The target is YobA, a bacterial protein, and the site is a patch of strands and neighbouring loops. Its sequence, which may cover only one domain, is: MASTARSLRYALAILTTSLVTPSVWAHAHLTHQYPAANAQVTAAPQAITLNFSEGVETGFSGAKITGPKNENIKTLPAKRNEQDQKQLIVPLADSLKPGTYTVDWHVVSVDGHKTKGHYTFSVK

The starting design is a helical minibinder of 88 residues: GEGDESEEERAQREFQEVKEDVLEYWRYLKRHLRELKRQRRATSSGRKRAALSKAIRDTRRDMRNTKRFLRRLAKKRPQFREVLEMLQ

Co-folded model of the target and the binder:
């Protein structure tokens, strides 16, 4: 008698908990980038690639790139690698001149958590 | 020592930020879709029409993915149901 009533209450609580339990997925963290942080590349890249620990939503993710004279570097719309939803690709509109560049990135993971960061790289 | 943002306060701030991003993106997708359809109506080039038709399909896919994203979030965080209802 009591175990049956307790089981029904636990089943309802379990269902309710399933609907509101915290996500076990973590915020997306930058795991790899090209060009790498603090790298000095000899060939100007045609795109910035950013790899994350979780899948990202391209519509809410992107990067702002600042050049050595504090100028905004023109980019094309960010896209996700269709074969790797953890990789964001930010195509560059023009070739980069020699100098140090700052990448300010922001992403929203597939779990809806925002993360942001920044790093630099240089072109010889 | 430092200011204490509770887990609930952080979750609410993140919700508002994501909500604003989603609504802004949705408005963009709707405008983009209208513009692509207008451009397709205005061109007779078969190649350009084919490219525009692909862009229209891609934009519609992004709209479906946005709703799918919100449905997924709403299963765990019911307040996103309201945001989903705001999309038309």
């Amino acid at each position: 008698m009591a175990s049956t009533a307790r089981s029904l209450r636990y089943a309802l609580a379990i269902l309710t908990t399933s609907l509101v339990t915290p996500s076990v997925w973590a915020h997306a963290h930058l795991t790899h980038q090209y060009p790498a942080a603090n790298a000095q590349v000899t060939a100007a890249p045609q795109a910035i690639t950013l790899n994350f620990s979780e899948g990202v939503e391209t519509g809410f993710s992107g990067a702002k790139i600042t050049g050595p004279k504090n100028e905004n570097i023109k980019t094309l719309p960010a896209k996700r690698n269709e074969q790797d939803q953890k990789q964001l690709i930010v195509p560059l509109a023009d070739s980069l001149k020699p100098g140090t560049y700052t990448v300010d990135w922001h992403v929203v993971s597939v779990d809806g958590h925002k993360t942001k960061g920044h790093y630099t790289f240089s072109v010889k | 020592g430092e200011g204490d943002e509770s887990e609930e306060e952080r979750a609410q701030r993140e919700f508002q930020e994501v909500k604003e991003d989603v609504l802004e993106y949705w408005r963009y997708l709707k405008r983009h879709l209208r513009e692509l359809k207008r451009q397709r109506r205005a061109t007779s080039s078969g190649r350009k029409r084919a490219a525009l038709s692909k862009a229209i399909r891609d934009t519609r896919r992004d709209m479906r993915n946005t709703k799918r994203f919100l449905r997924r979030l709403a299963k765990k965080r019911p307040q996103f149901r309201e945001v989903l209802e705001m999309l038309q």

The target's strands contribute V108, G112, H113 and K114, among others, and its loops add H27, E57, G59, F60, V110 and D111. On the binder's first helix, E14 hydrogen bonds to target H27 and H113, while V22 and Y25 rest against target F60. The second helix and the loop after it also reach the site. All structures and outcomes here come from computation, not from experiment.

Binder F69, on the second helix, lies against target E57, F60, V110 and G112. Is F69->N worth synthesizing for tighter binding? No, it is predicted to bind worse. The mutant cannot be placed reliably on the target, perhaps because a small polar amide cannot fill the space the ring occupied.

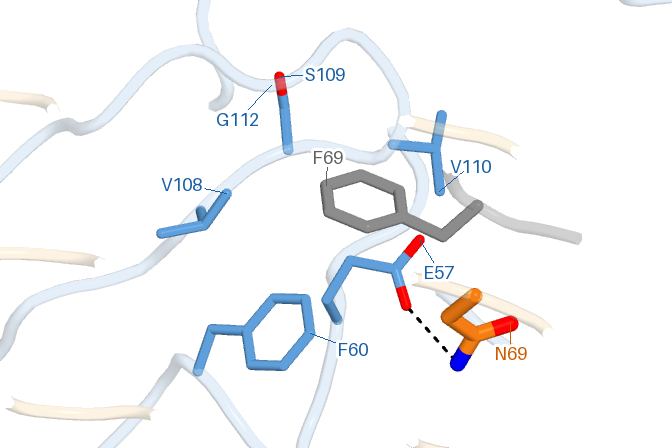
F69->N beside target E57, F60, V110 and G112, with the old side chain gray, the new one orange and target residues blue. The close-ups each come from a single predicted structure, whose polar contacts are dashed; the text counts only contacts that most of the models share.

In the binder's loop, R77 hydrogen bonds to the backbone of target D111. Does R77->F bind better or worse than the starting design? Worse, by prediction, and no dependable pose emerges. A phenyl ring cannot donate that hydrogen bond, which may explain the loss.

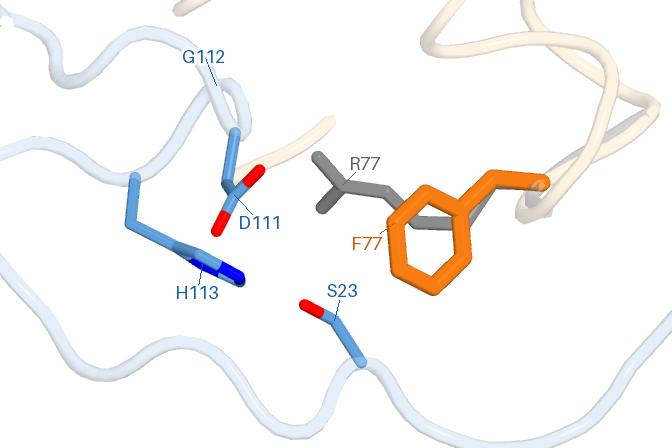
R77->F laid onto the earlier pose, near target D111, G112 and H113.

Binder D21, on the first helix, forms a salt bridge with target K114. Does D21->N undermine what the design does well? Yes, it is expected to, and the binder's placement becomes uncertain. Asparagine keeps the size but drops the charge, suggesting that the charge matters opposite the lysine.

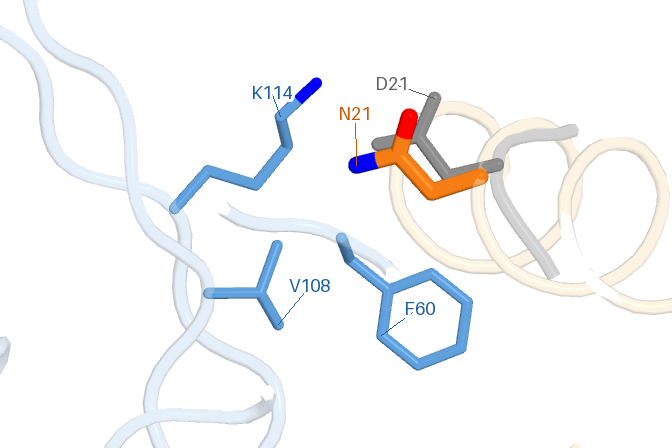
D21->N laid onto the earlier pose, near target F60, V108 and K114.

Binder L73, on the second helix, touches target D111 and G112. What should we expect from L73->Y? Predicted binding is impaired, with no convincing arrangement of the complex. A rigid aromatic ring may be too bulky so close to the target's backbone.

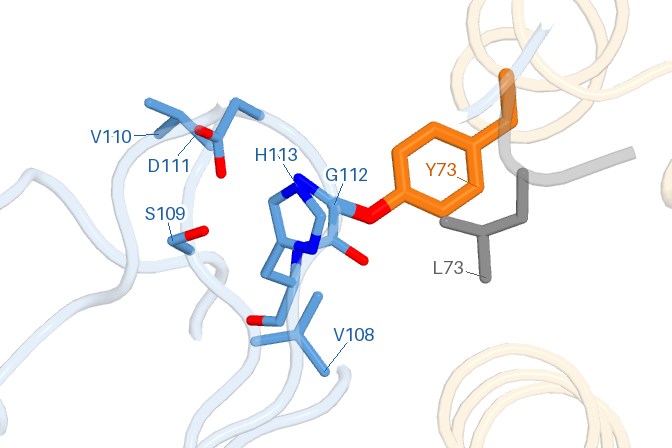
L73->Y beside target V110, D111 and G112.

Return to binder F69 and its contacts with target E57, F60, V110 and G112. Is F69->W worth making? Yes, predicted binding improves greatly, and this mutant becomes the working design, the base for further mutations.

The tryptophan sits against target E57, F60, V108 and G112, and hydrogen bonds to E57 and the backbone of V110. Its broad ring and polar NH probably suit a patch that mixes greasy surfaces with hydrogen bond acceptors. Elsewhere, binder E14 settles against target H27 and H113 and bonds to the backbone of K114, while binder R72 loses its salt bridge to target E57.

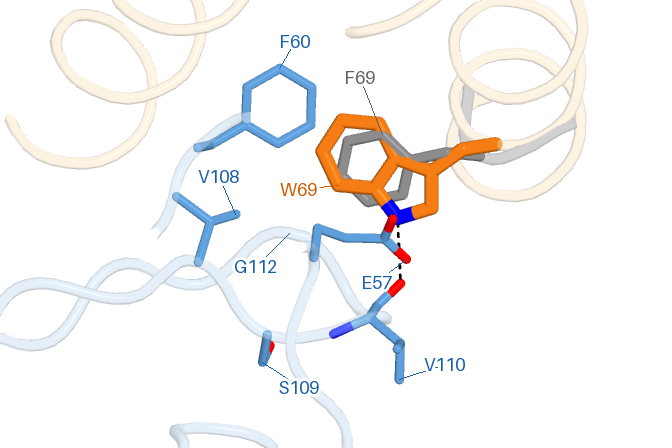
F69->W among target E57, F60, V108, V110 and G112.

In the working design, V18 on the first helix rests on target V108. Would V18->M bind better or worse? Far worse, in the prediction. Methionine reaches target V108, G112 and K114, but the binder shifts. Its E14 loses the hydrogen bonds to target H27 and H113, although its K76 gains a salt bridge to target D111. The longer side chain seems to push the helix out of position.

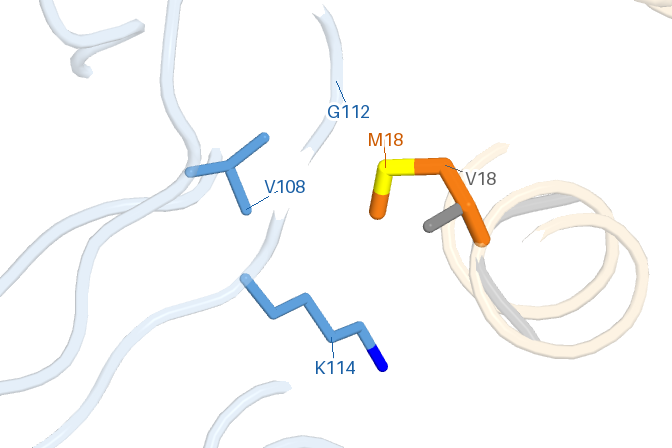
V18->M near target V108, G112 and K114, with the old binder laid onto the new pose.

Binder R77 now hydrogen bonds to the backbone of target D111 and G112. Does R77->H undermine the working design? Yes, modelled binding falls sharply, and no trustworthy pose remains. Histidine can donate a hydrogen bond, but it probably lacks the reach that this arrangement asks for.

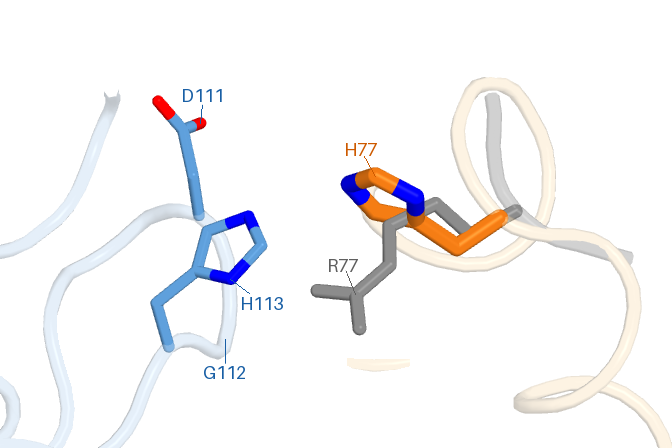
R77->H laid onto the earlier pose, near target D111, G112 and H113.

What is the likely outcome of V18->G, at the binder valine that touches target V108? Binding is predicted to be severely impaired, and the complex cannot be modelled with confidence. Glycine removes the nonpolar side chain and may also loosen the helix.

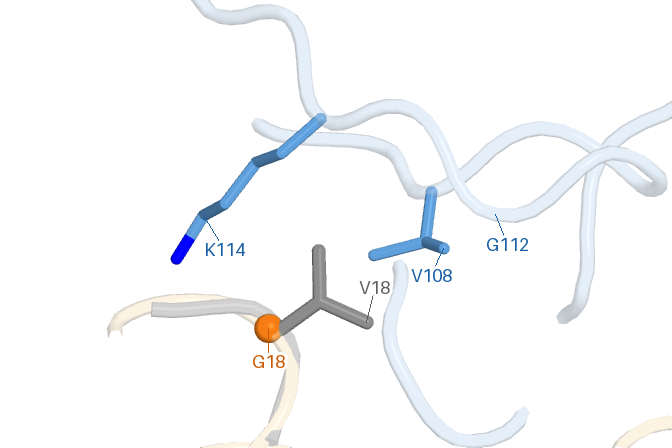
V18->G laid onto the earlier pose, near target V108, G112 and K114.

Binder R72, on the second helix, now only grazes target E57. Is R72->V worth synthesizing? No, it is expected to bind worse. Valine makes no lasting contact with the target, though binder K76 gains a salt bridge to target D111. Arginine's length and positive charge may be useful near these acidic loops even without a salt bridge of its own.

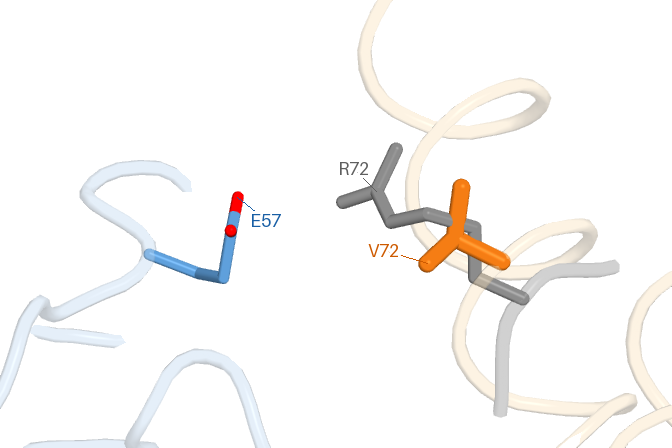
R72->V beside target E57.

Consider binder R77 again, bonded to the backbone of target D111 and G112. Does R77->N bind better or worse? Much worse, as computed. Asparagine holds no steady contact and the binder shifts. Binder R72 regains its salt bridge to target E57, but binder E14 loses its bond to the backbone of target K114. The short amide probably cannot anchor the loop as arginine does in this design.

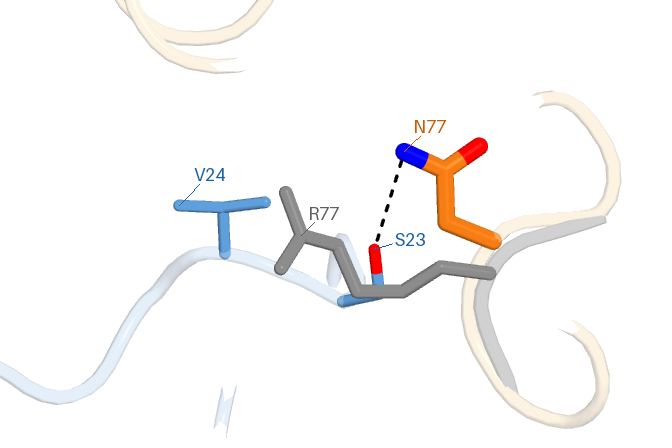
R77->N near target S23 and V24, with the old binder laid onto the new pose.

Binder L73 currently leans on target D111. Does L73->M undermine what the working design does well? No, it builds on it: predicted binding improves, and the working design now carries both F69->W and L73->M.

Methionine still touches target D111, and the differences appear elsewhere. Binder E17 and K76 form salt bridges with target K116 and D111 respectively, and binder T66 meets target F60. Binder E14 stops packing against target H27, and binder R77 gives up its bond to the backbone of target D111. A flexible, unbranched side chain may let the helices settle more favorably.

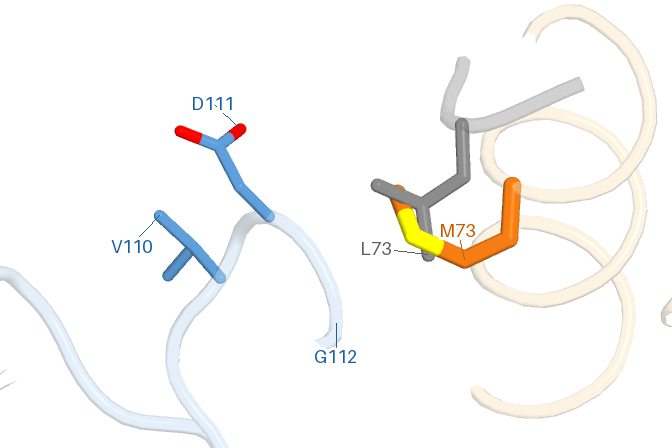
L73->M beside target V110, D111 and G112.

Binder V18 still sits on target V108. What should we expect from V18->D? A large drop in predicted binding, with no reliable pose. Pressing a carboxylate against a nonpolar valine would likely cost it its water without offering a partner in return.

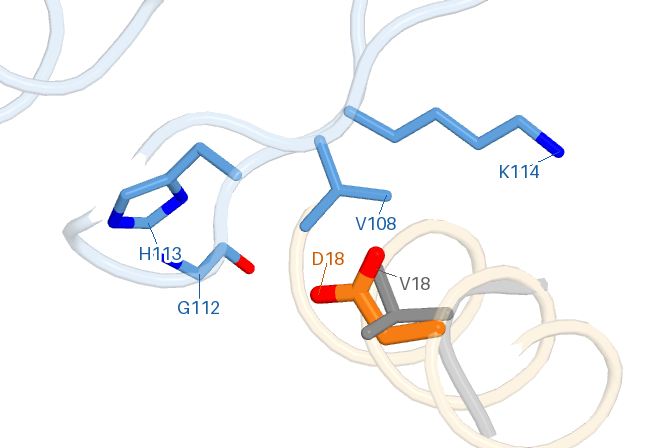
V18->D laid onto the earlier pose, near target V108, G112, H113 and K114.

Binder W69 covers target E57, F60, V108 and G112, with hydrogen bonds to E57 and the V110 backbone. Is W69->N worth making? No, it is predicted to bind far worse. Asparagine still touches and bonds to target E57 but loses the rest, and binder M73 moves from target D111 toward E57 and G112. Evidently a hydrogen bond alone is a poor substitute for the broad ring.

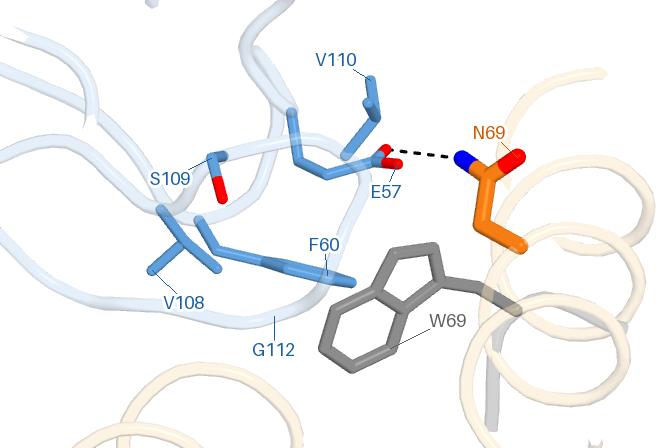
W69->N among target E57, F60, V108, V110 and G112.

Binder T66, on the second helix, touches target F60. Would T66->L bind better or worse? Worse, according to the prediction. Leucine also touches F60, and binder R77 recovers its bond to the backbone of target D111, so the contacts do not explain the decline.

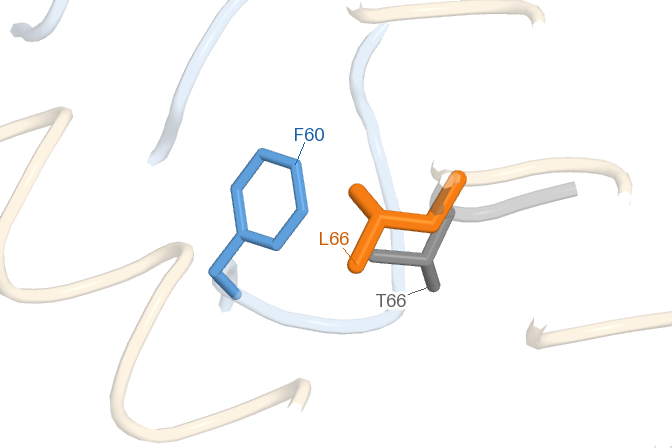
T66->L beside target F60.

Does T66->I, at that same contact with target F60, undermine the working design? Yes, modelled binding drops. Isoleucine only brushes the ring, despite branching as threonine does. Taken with the leucine result, this suggests that the position prefers something small or polar to a larger hydrophobe.

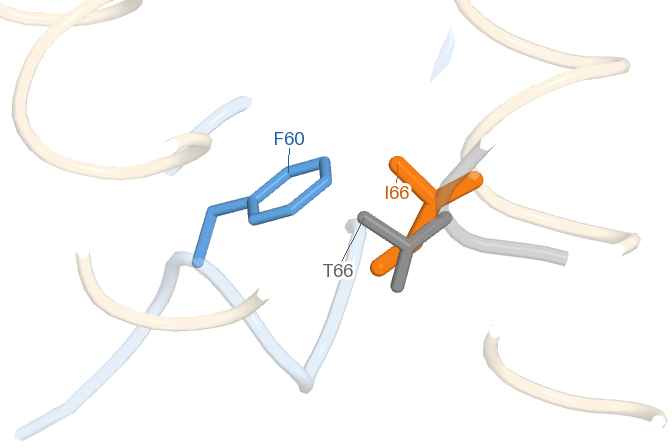
T66->I beside target F60.

Binder M73 rests against target D111. What is the likely outcome of M73->G? Predicted binding is greatly impaired. Glycine keeps no stable contact, binder R72 loses its hydrogen bond to the backbone of target V110, and binder K76 loses its salt bridge to target D111. Methionine probably helps position these neighbours, and glycine may weaken the helix too.

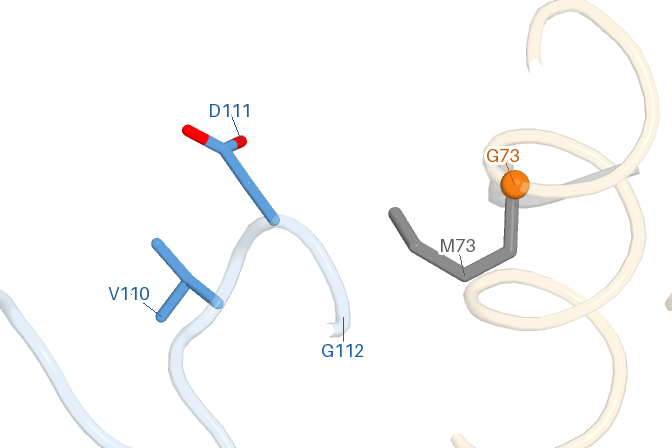
M73->G beside target V110, D111 and G112.

Binder F80, on the third helix, has only a glancing contact with target G112. Is F80->Y worth synthesizing? Probably not, since predicted binding is about unchanged, and the mutation is not kept. Tyrosine is just as peripheral, which may be why it matters little, although binder E14 loses its hydrogen bond to target H27.

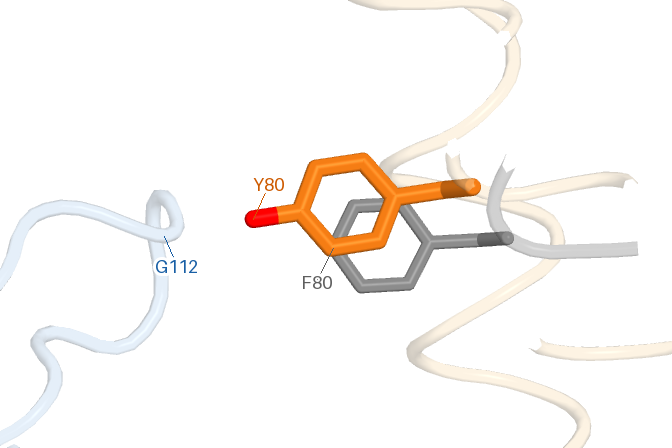
F80->Y beside target G112.

Binder R77 now only skims target G112 and H113. Does R77->M bind better or worse? Neither; it is predicted to be about the same, and arginine stays. Methionine makes no persistent contact. The earlier mutations here removed hydrogen bonds to the target's backbone, whereas this arginine may have little left to lose. Because the surrounding design differs, we cannot conclude that methionine is a better substitute than the others.

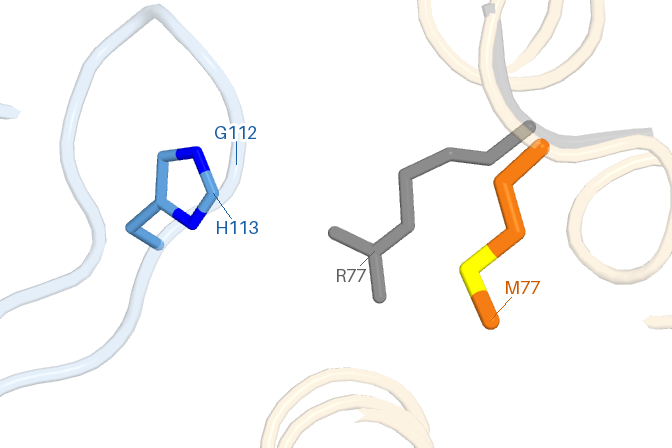
R77->M beside target G112 and H113.

The best design overall carries F69->W and L73->M. Its interface is modelled with confidence, and it is predicted to bind far better than the start: GEGDESEEERAQREFQEVKEDVLEYWRYLKRHLRELKRQRRATSSGRKRAALSKAIRDTRRDMRNTKRWLRRMAKKRPQFREVLEMLQ

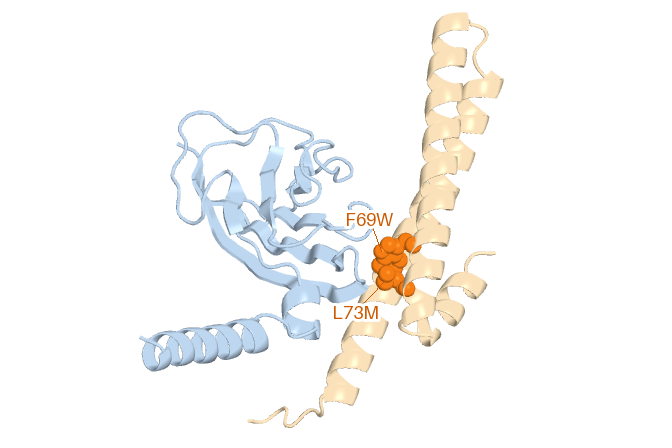
The final complex, with the target pale blue, the binder pale orange and the side chains changed by F69->W and L73->M as orange spheres.

The predictions favor a binder built around a large aromatic side chain at position 69, with tryptophan covering target F60, V108 and G112 while bonding to E57 and the V110 backbone. At binder position 73, they favor flexible methionine against target D111 over leucine, and disfavor tyrosine and glycine. Position 18 does best with compact, nonpolar valine against target V108; lengthening, removing or charging that side chain is costly. Threonine at 66 suits target F60 better than leucine or isoleucine does.

Around this core, the predictions favor keeping binder D21 negative opposite target K114, and keeping the long, basic R72 near the acidic loops. Binder R77 appears to matter when it bonds to the target's backbone. The modelled interface also uses binder E14 at target H27 and H113, binder E17 at target K116, binder K76 at target D111, and binder V22 and Y25 at target F60, though no mutant tests these directly.